Nanobody mutations against an Actinomycetes cupin domain protein

The target was a (S)-ureidoglycine aminohydrolase cupin domain-containing protein from Actinomycetes, possibly a single domain of the full protein.

Target sequence: MSDRLLSPDVLAHDLAPLTTLGDAEVGLWGMEPGVDHDTEADEVFVVLAGRGTVEFEDGEVVDLAPGVAVRLRAGERTTWTVTERLRKVYVAR

Starting nanobody sequence: QVQLVESGGGLVQAGGSLRLSCAASGFTFSLKTMAWYRQAPGKEREWVAAIRSSSSKTKYADSVKGRFTISRDNAKNTVYLQMNSLKPEDTAVYYCYVLYGGEYWGQGTQVTVSA

Structure prediction before any mutation:
Amino acid sequence: MSDRLLSPDVLAHDLAPLTTLGDAEVGLWGMEPGVDHDTEADEVFVVLAGRGTVEFEDGEVVDLAPGVAVRLRAGERTTWTVTERLRKVYVAR
Amino acid sequence: QVQLVESGGGLVQAGGSLRLSCAASGFTFSLKTMAWYRQAPGKEREWVAAIRSSSSKTKYADSVKGRFTISRDNAKNTVYLQMNSLKPEDTAVYYCYVLYGGEYWGQGTQVTVSA
């Protein structure tokens, strides 16, 4: 794969670091249907496929669907509920 | 310079356990996704498990789900692979991996599972 082409099909896998930009990592991550709890990194992601929600400690709930972009801050505790297999592209540091 | 050094491989009977370690240096370890791959003789290198900077964000190949656990200790710049219920088909050289401007691999550690 050339240095310019990071992936010919980002939906083919639900897991891969793609490149780095300084200290930031750009990659792919996903989740099968289910519920999970995370402590987050400093991150922005965009949903490529799937459906669900992410709930934050303050009670805010964000609906996830293709095209949704979300900002996560380091240390935030979240609850993810996925109803259709989720895939996202992230930039995290 | 990025360096990855695996250890903990060995010979074990089927059903047994091993814990692999990968000591990392030369990059900001706490910020990077780390992964384990393995390669059996005559086969392509295959992905086994990955862990993002958060220890709770892990993924596994279907062939190892429920038996292997990836974890990390950011204070020690070390990623681990706990391998339980080992099978002869787990026999391979296991490699630690990071993407940091380019792909970096360790030298590998041999795991041999006897029947």
């Amino acid at each position: 794969m050339s240095d310019r082409l990071l992936s010919p099909d980002v939906l083919a896998h639900d897991l891969a670091p793609l490149t780095t930009l300084g200290d930031a990592e750009v990659g792919l991550w996903g989740m099968e249907p289910g519920v999970d709890h995370d402590t987050e990194a400093d991150e922005v992601f965009v949903v490529l496929a799937g459906r669900g929600t992410v709930e934050f400690e303050d009670g805010e709930v964000v609906d996830l669907a293709p095209g949704v972009a979300v900002r996560l801050r380091a240390g935030e505790r979240t609850t993810w509920t996925v109803t259709e297999r989720l895939r996202k592209v992230y930039v995290a540091r | 310079q990025v360096q990855l050094v695996e250890s903990g491989g060995g010979l074990v009977q089927a059903g047994g356990s091993l814990r692999l370690s990968c000591a990392a240096s030369g990059f900001t370890f706490s910020l990077k996704t780390m992964a384990w791959y393995r390669q059996a003789p005559g086969k392509e290198r295959e992905w086994v498990a990955a862990i993002r900077s958060s220890s709770s964000k892990t993924k596994y190949a279907d062939s190892v789900k429920g038996r292997f656990t990836i974890s990390r200790d950011n204070a020690k710049n070390t990623v681990y692979l706990q391998m339980n219920s080992l099978k002869p088909e787990d026999t391979a050289v296991y490699y630690c991996y990071v993407l940091y401007g380019g792909e970096y691999w360790g030298q590998g550690t041999q795991v041999t599972v006897s029947a």

The site lay mostly on strands. It included the target's nonpolar L15, P17 and W29, the acidic D23, E25, D38 and E40, and the basic K88 and R93. Numbering ran sequentially along each chain, not by an antibody scheme. All structures and binding effects here were computed, and none was measured. Each trial mutated the baseline, meaning the best design up to that point.

Trial 1. The mutation was L to I at position 99 in CDR3, where the leucine lay against target P17, L18 and T19. Grafting it onto the baseline was predicted to loosen the binder's grip, and it was dropped. The variant had no reliable pose. Isoleucine is equally hydrophobic but branches nearer the backbone, so shape probably mattered along this strand.

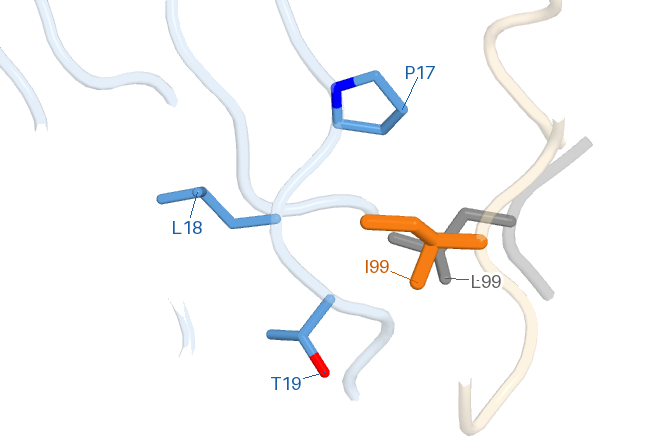
L to I at position 99 beside target P17, L18 and T19, with the old side chain gray, the new one orange and target residues blue. Only one of the repeated predictions is pictured each time, with dashes for its possible hydrogen bonds; the text counts only contacts that most of the models share.

Trial 2. The mutation was T to R at position 33 in CDR1. The threonine touched target P17 and hydrogen-bonded to E25 through both backbone and side chain. For predicted binding, the change was very harmful, and it was rejected. No dependable placement emerged. Although arginine can pair with glutamate, it was probably too long to replace a short hydroxyl group so close to the target.

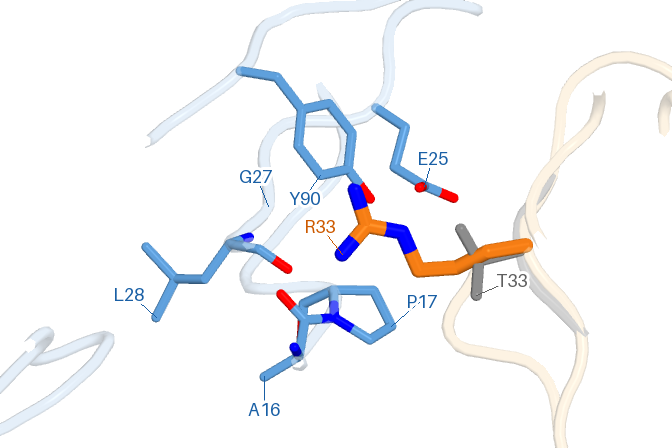
T to R at position 33, laid onto the earlier design's pose, with target P17, E25, L28 and Y90.

Trial 3. The mutation was K to F at position 57 in CDR2. The lysine rested against target W29 and D38 and formed a salt bridge with E40, although it also sat near the like-charged K88. Taken alone, the variant was predicted to bind far less tightly than the baseline and was discarded. Its pose was uncertain. A ring might have suited W29, but it offered no charge to the neighboring acids.

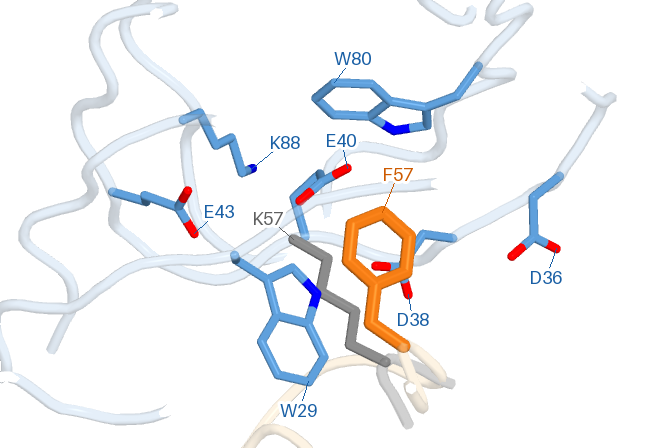
K to F at position 57, with target W29, D38, E40 and K88.

Trial 4. The mutation was K to E at position 57, reversing the charge of the same lysine between target W29, D38, E40 and K88. The binder was computed to be much weaker than the baseline, so the lysine stayed. The complex could not be modelled with confidence. Any attraction to K88 was probably outweighed by repulsion from D38 and E40.

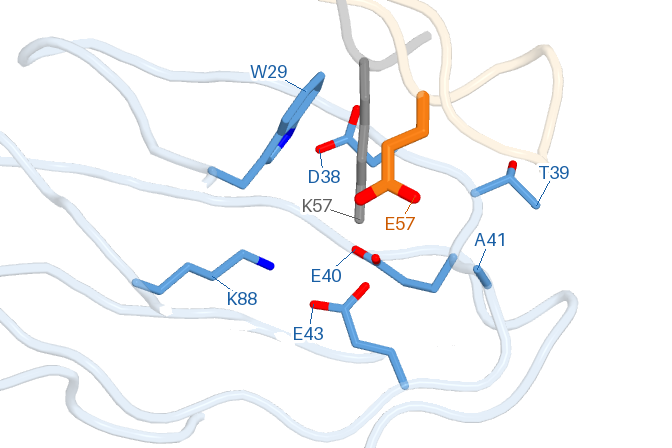
K to E at position 57, with target W29, D38, E40 and K88.

Trial 5. The mutation was K to R at position 32 in CDR1, where the lysine touched target T20 and hydrogen-bonded to the D23 backbone. With it in place, the binder was predicted to outbind the baseline, and the mutation was carried forward. Arginine kept both contacts and also settled against D23. Its broader, still positive tip probably fitted this acidic loop better.

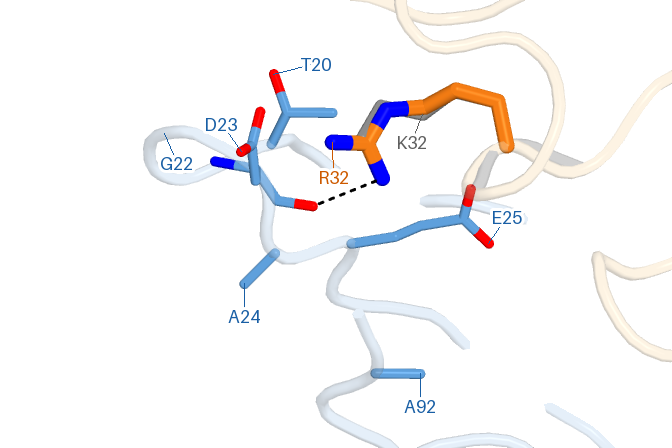
K to R at position 32, with target T20, G22, D23 and E25.

Trial 6. The mutation was L to G at position 99, removing the side chain that covered target P17, L18 and T19. Introducing it greatly loosened the predicted grip, and leucine was retained. No trustworthy pose was found. Glycine probably left this surface uncovered and made CDR3 more flexible.

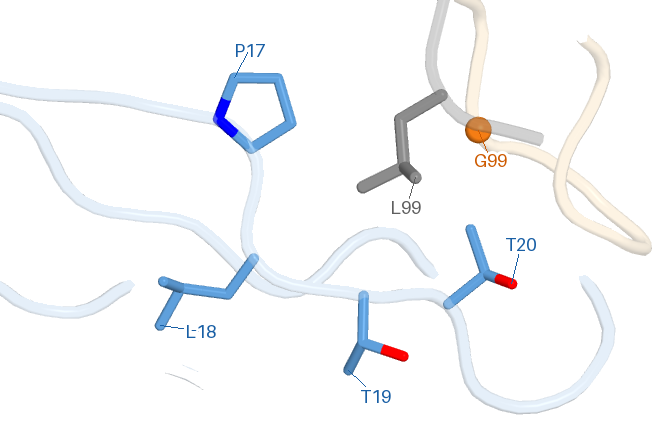
L to G at position 99, with target P17 through T20.

Trial 7. The mutations were L to I at position 31, S to D at positions 54 and 56, and L to G at position 99. Binder L31 touched target D23 and R93, both serines hydrogen-bonded to the T39 backbone, S56 also bonded to D38, and L99 covered P17 through T19. For modelled binding, the set was severely harmful and was dropped. The pose was unresolved. G99 had been costly alone and could have accounted for this, although aspartates near target D38 and E40 may have added repulsion.

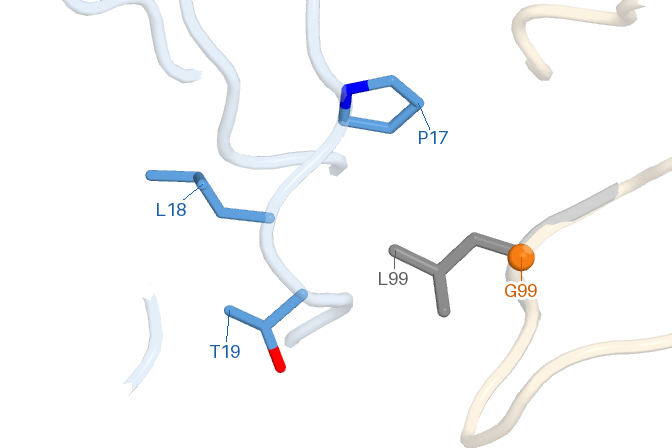
L to G at position 99, laid onto the earlier design's pose, with target P17, L18 and T19.

Trial 8. The mutation was R to G at position 52 in CDR2. The arginine lay against target L15, W29 and Y90 and formed a salt bridge with E43, close to the positive K88. On its own, the variant was expected to bind far less tightly than the baseline and was rejected. Glycine made no lasting contact. The likely cost was lost packing with nothing to replace it, perhaps along with a floppier loop.

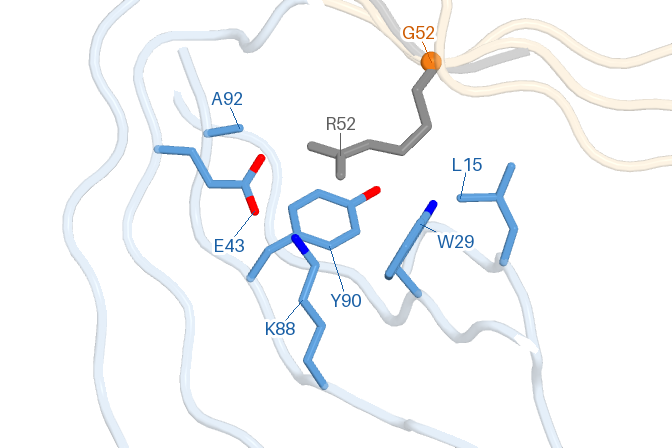
R to G at position 52, with target L15, W29, E43, K88 and Y90.

Trial 9. The mutation was A to G at position 50 in CDR2, where the alanine pressed against target L15. The prediction was a tighter binder, which became the baseline. Glycine only grazed L15, but binder T33 now packed against it. Removing the methyl group may have let L15 sit closer to CDR1.

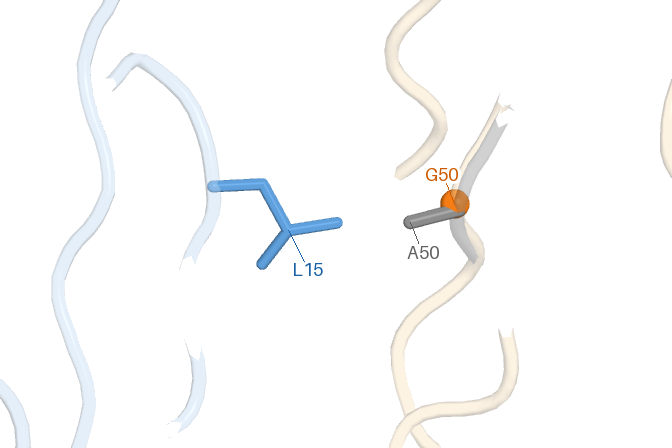
A to G at position 50, with target L15.

Trial 10. The mutation was T to L at position 58 in CDR2, where the threonine only brushed target W29. With leucine in place, the binder was predicted to roughly match the baseline, which was left unchanged. Leucine made equally slight contact, so its extra hydrophobic surface apparently went unused.

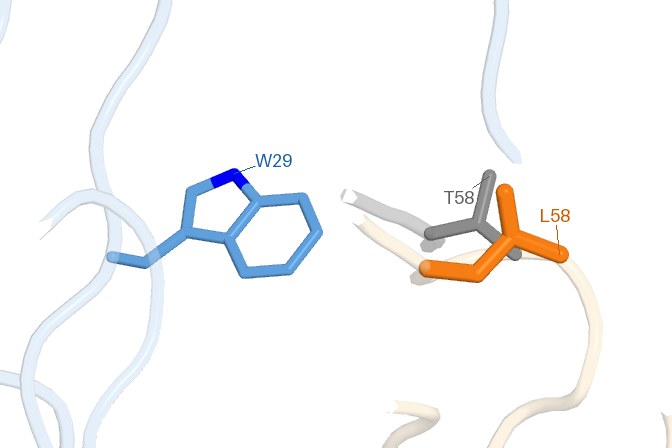
T to L at position 58, with target W29.

Trial 11. The mutations were T to D at position 33, S to E at position 56, and K to W at position 57. Binder T33 touched target L15 and P17 and hydrogen-bonded to E25, while S56 bonded to D38. Binder K57 lay on W29 and formed salt bridges with D38 and E40. Grafting the three onto the baseline sharply weakened its predicted hold, and none was kept. No convincing pose resulted. Placing acids beside acids while removing the lysine was a plausible cause, but no single mutation could be blamed.

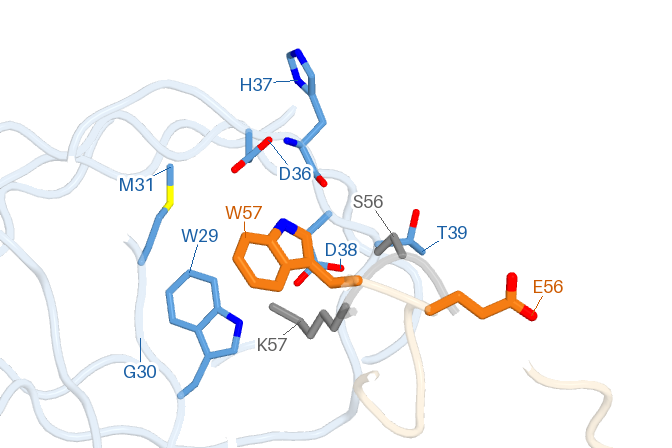
K to W at position 57 and S to E at position 56, with target W29, H37, D38 and T39.

Trial 12. The mutations were K to R at position 59, Y to D at position 100, and E to Q at position 103. Binder K59 touched target D14, L15 and W29 and hydrogen-bonded to the G30 backbone. Binder Y100 skimmed T20, and E103 had no consistent contact. For predicted binding, the set was beneficial, and all three were carried forward. The contacts were essentially unchanged, so they neither explained the gain nor pointed to one mutation.

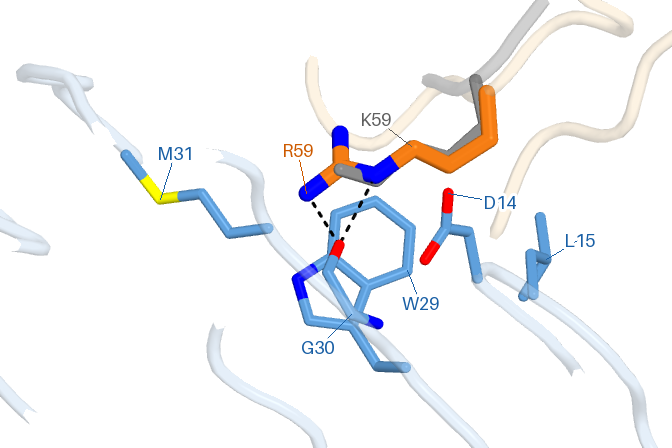
K to R at position 59, with target D14, L15, W29 and G30.

Trial 13. The mutation was L to I at position 31 in CDR1, where the leucine at this stage touched target D23. Taken alone, the variant was expected to bind about as tightly as the baseline and was not adopted. Isoleucine reached R93 as well as D23, but the added contact apparently counted for little.

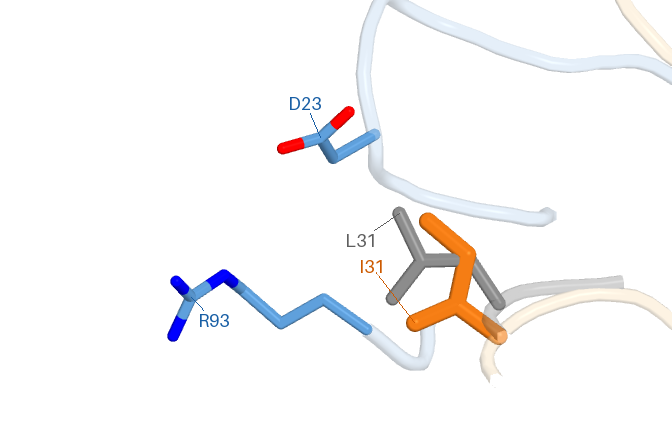
L to I at position 31, with target D23 and R93.

Trial 14. The mutation was S to T at position 56, where the serine now made only glancing contact with target D38 and T39. Computed binding was on par with the baseline, so serine stayed. Threonine lightly touched H37, D38 and T39. It preserved the hydroxyl, and its methyl group seemed to add little.

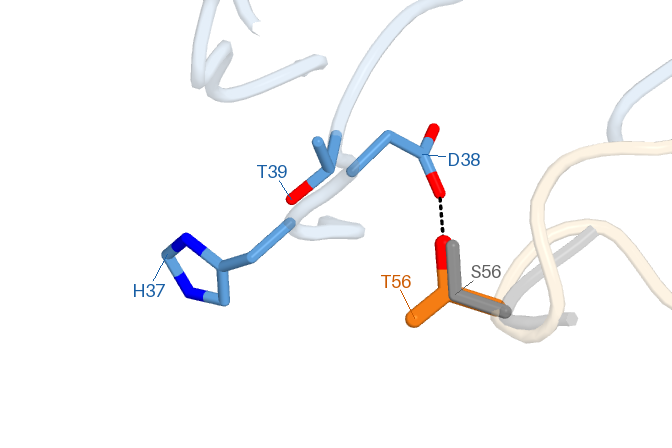
S to T at position 56, with target H37, D38 and T39.

Trial 15. The mutations were L to I at position 31, R to P at position 52, S to I at position 53, and S to T at position 56. Binder L31 touched target D23, and R52 lay against L15, W29 and Y90 and paired with E43. Binder S53 grazed A41, and S56 grazed D38 and T39. With all four in place, the binder was predicted to outbind the baseline and replaced it.

Binder P52 kept only the L15 contact, but I53 packed against target A41, A92 and R93. Binder I31 reached R93, and T56 hydrogen-bonded to D38 and the T39 backbone. Binder S54 also gained contact with E40, and K57 a backbone hydrogen bond to W29. Since I31 and T56 had each been neutral alone, the gain probably involved P52, I53 or the combination. Unlike glycine, proline may have stiffened the loop, while new packing made up for the lost arginine.

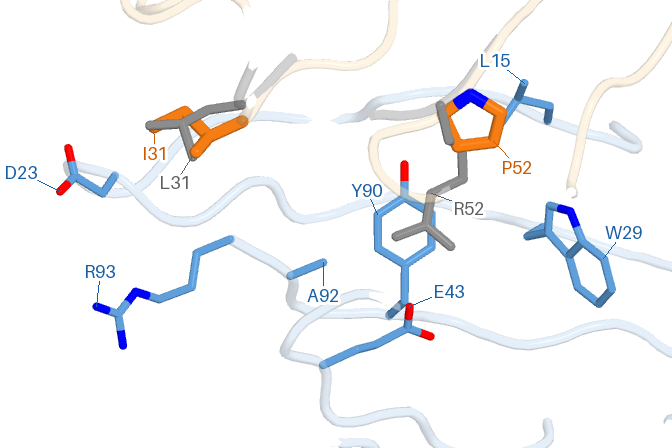
R to P at position 52 and L to I at position 31, with target L15, D23, W29, E43, Y90 and R93.

Trial 16. The mutations were R to N at position 32, G to M at position 50, and I to Q at position 53. Binder R32 touched target T20 and hydrogen-bonded to the G22 and D23 backbones, G50 brushed L15, and I53 lay against A41, A92 and R93. Adding the set greatly loosened the predicted grip, and it was rejected.

The pose shifted. Binder M50 packed against target L15 and W29, and framework W47 met L15, but T33 and P52 lost L15 and I31 lost R93. Binder N32 only grazed T20 and E25, and Q53 only grazed A41 and R93. Methionine may have pushed the binder aside while the other two mutations weakened its anchors, though their effects could not be separated.

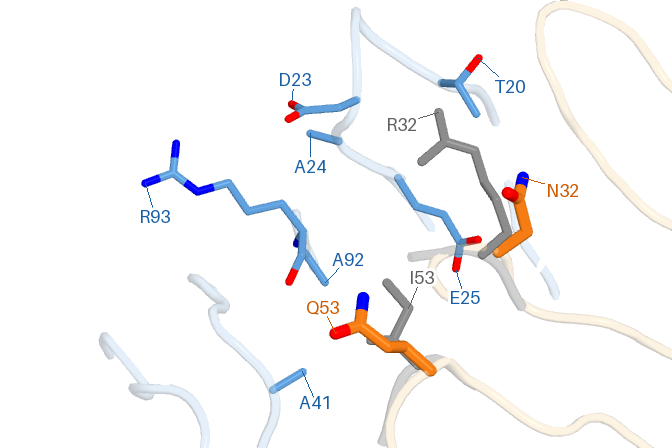
R to N at position 32 and I to Q at position 53, with target T20, D23, E25, A41, A92 and R93.

The best design came from trial 15 and combined the mutations of trials 5, 9, 12 and 15. Its interface was modelled with confidence, and it was predicted to bind far better than the starting nanobody.

Final sequence: QVQLVESGGGLVQAGGSLRLSCAASGFTFSIRTMAWYRQAPGKEREWVAGIPISSTKTRYADSVKGRFTISRDNAKNTVYLQMNSLKPEDTAVYYCYVLDGGQYWGQGTQVTVSA

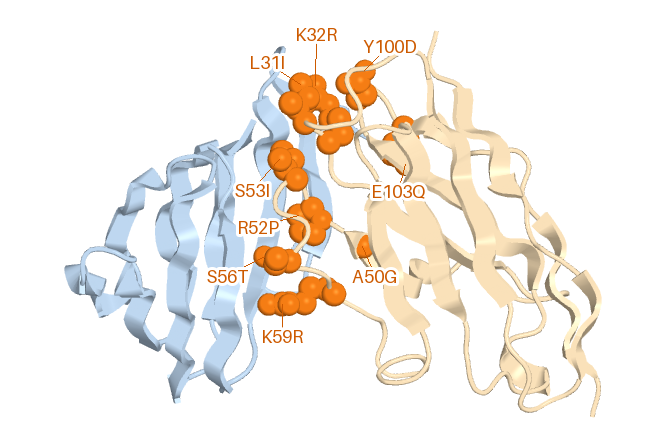
The final complex, with the target pale blue, the binder pale orange and the side chains that differ from the start as orange spheres.

Overall, the predictions favored a small hydroxyl side chain at binder position 33 for target E25, lysine at 57 for D38 and E40, and leucine at 99 along P17 through T19. They also favored arginine at 32 against the G22 and D23 loop, and glycine at 50 to leave room for L15. In CDR2, P52 and a hydrophobic I53 facing A41, A92 and R93 were supported only as part of a group, as was R59 against D14, L15 and W29. Small hydroxyl residues at 54 and 56 supplied hydrogen bonds around D38 and T39, while the single substitutions at 31, 56 and 58 made little difference.

The predictions argued against arginine at 33, an aromatic or acidic residue at 57, isoleucine or glycine at 99, and glycine at 52. With less certainty, because they were tested only in groups, they also disfavored acids at 33, 54 and 56, bulk at 50, asparagine at 32 and glutamine at 53.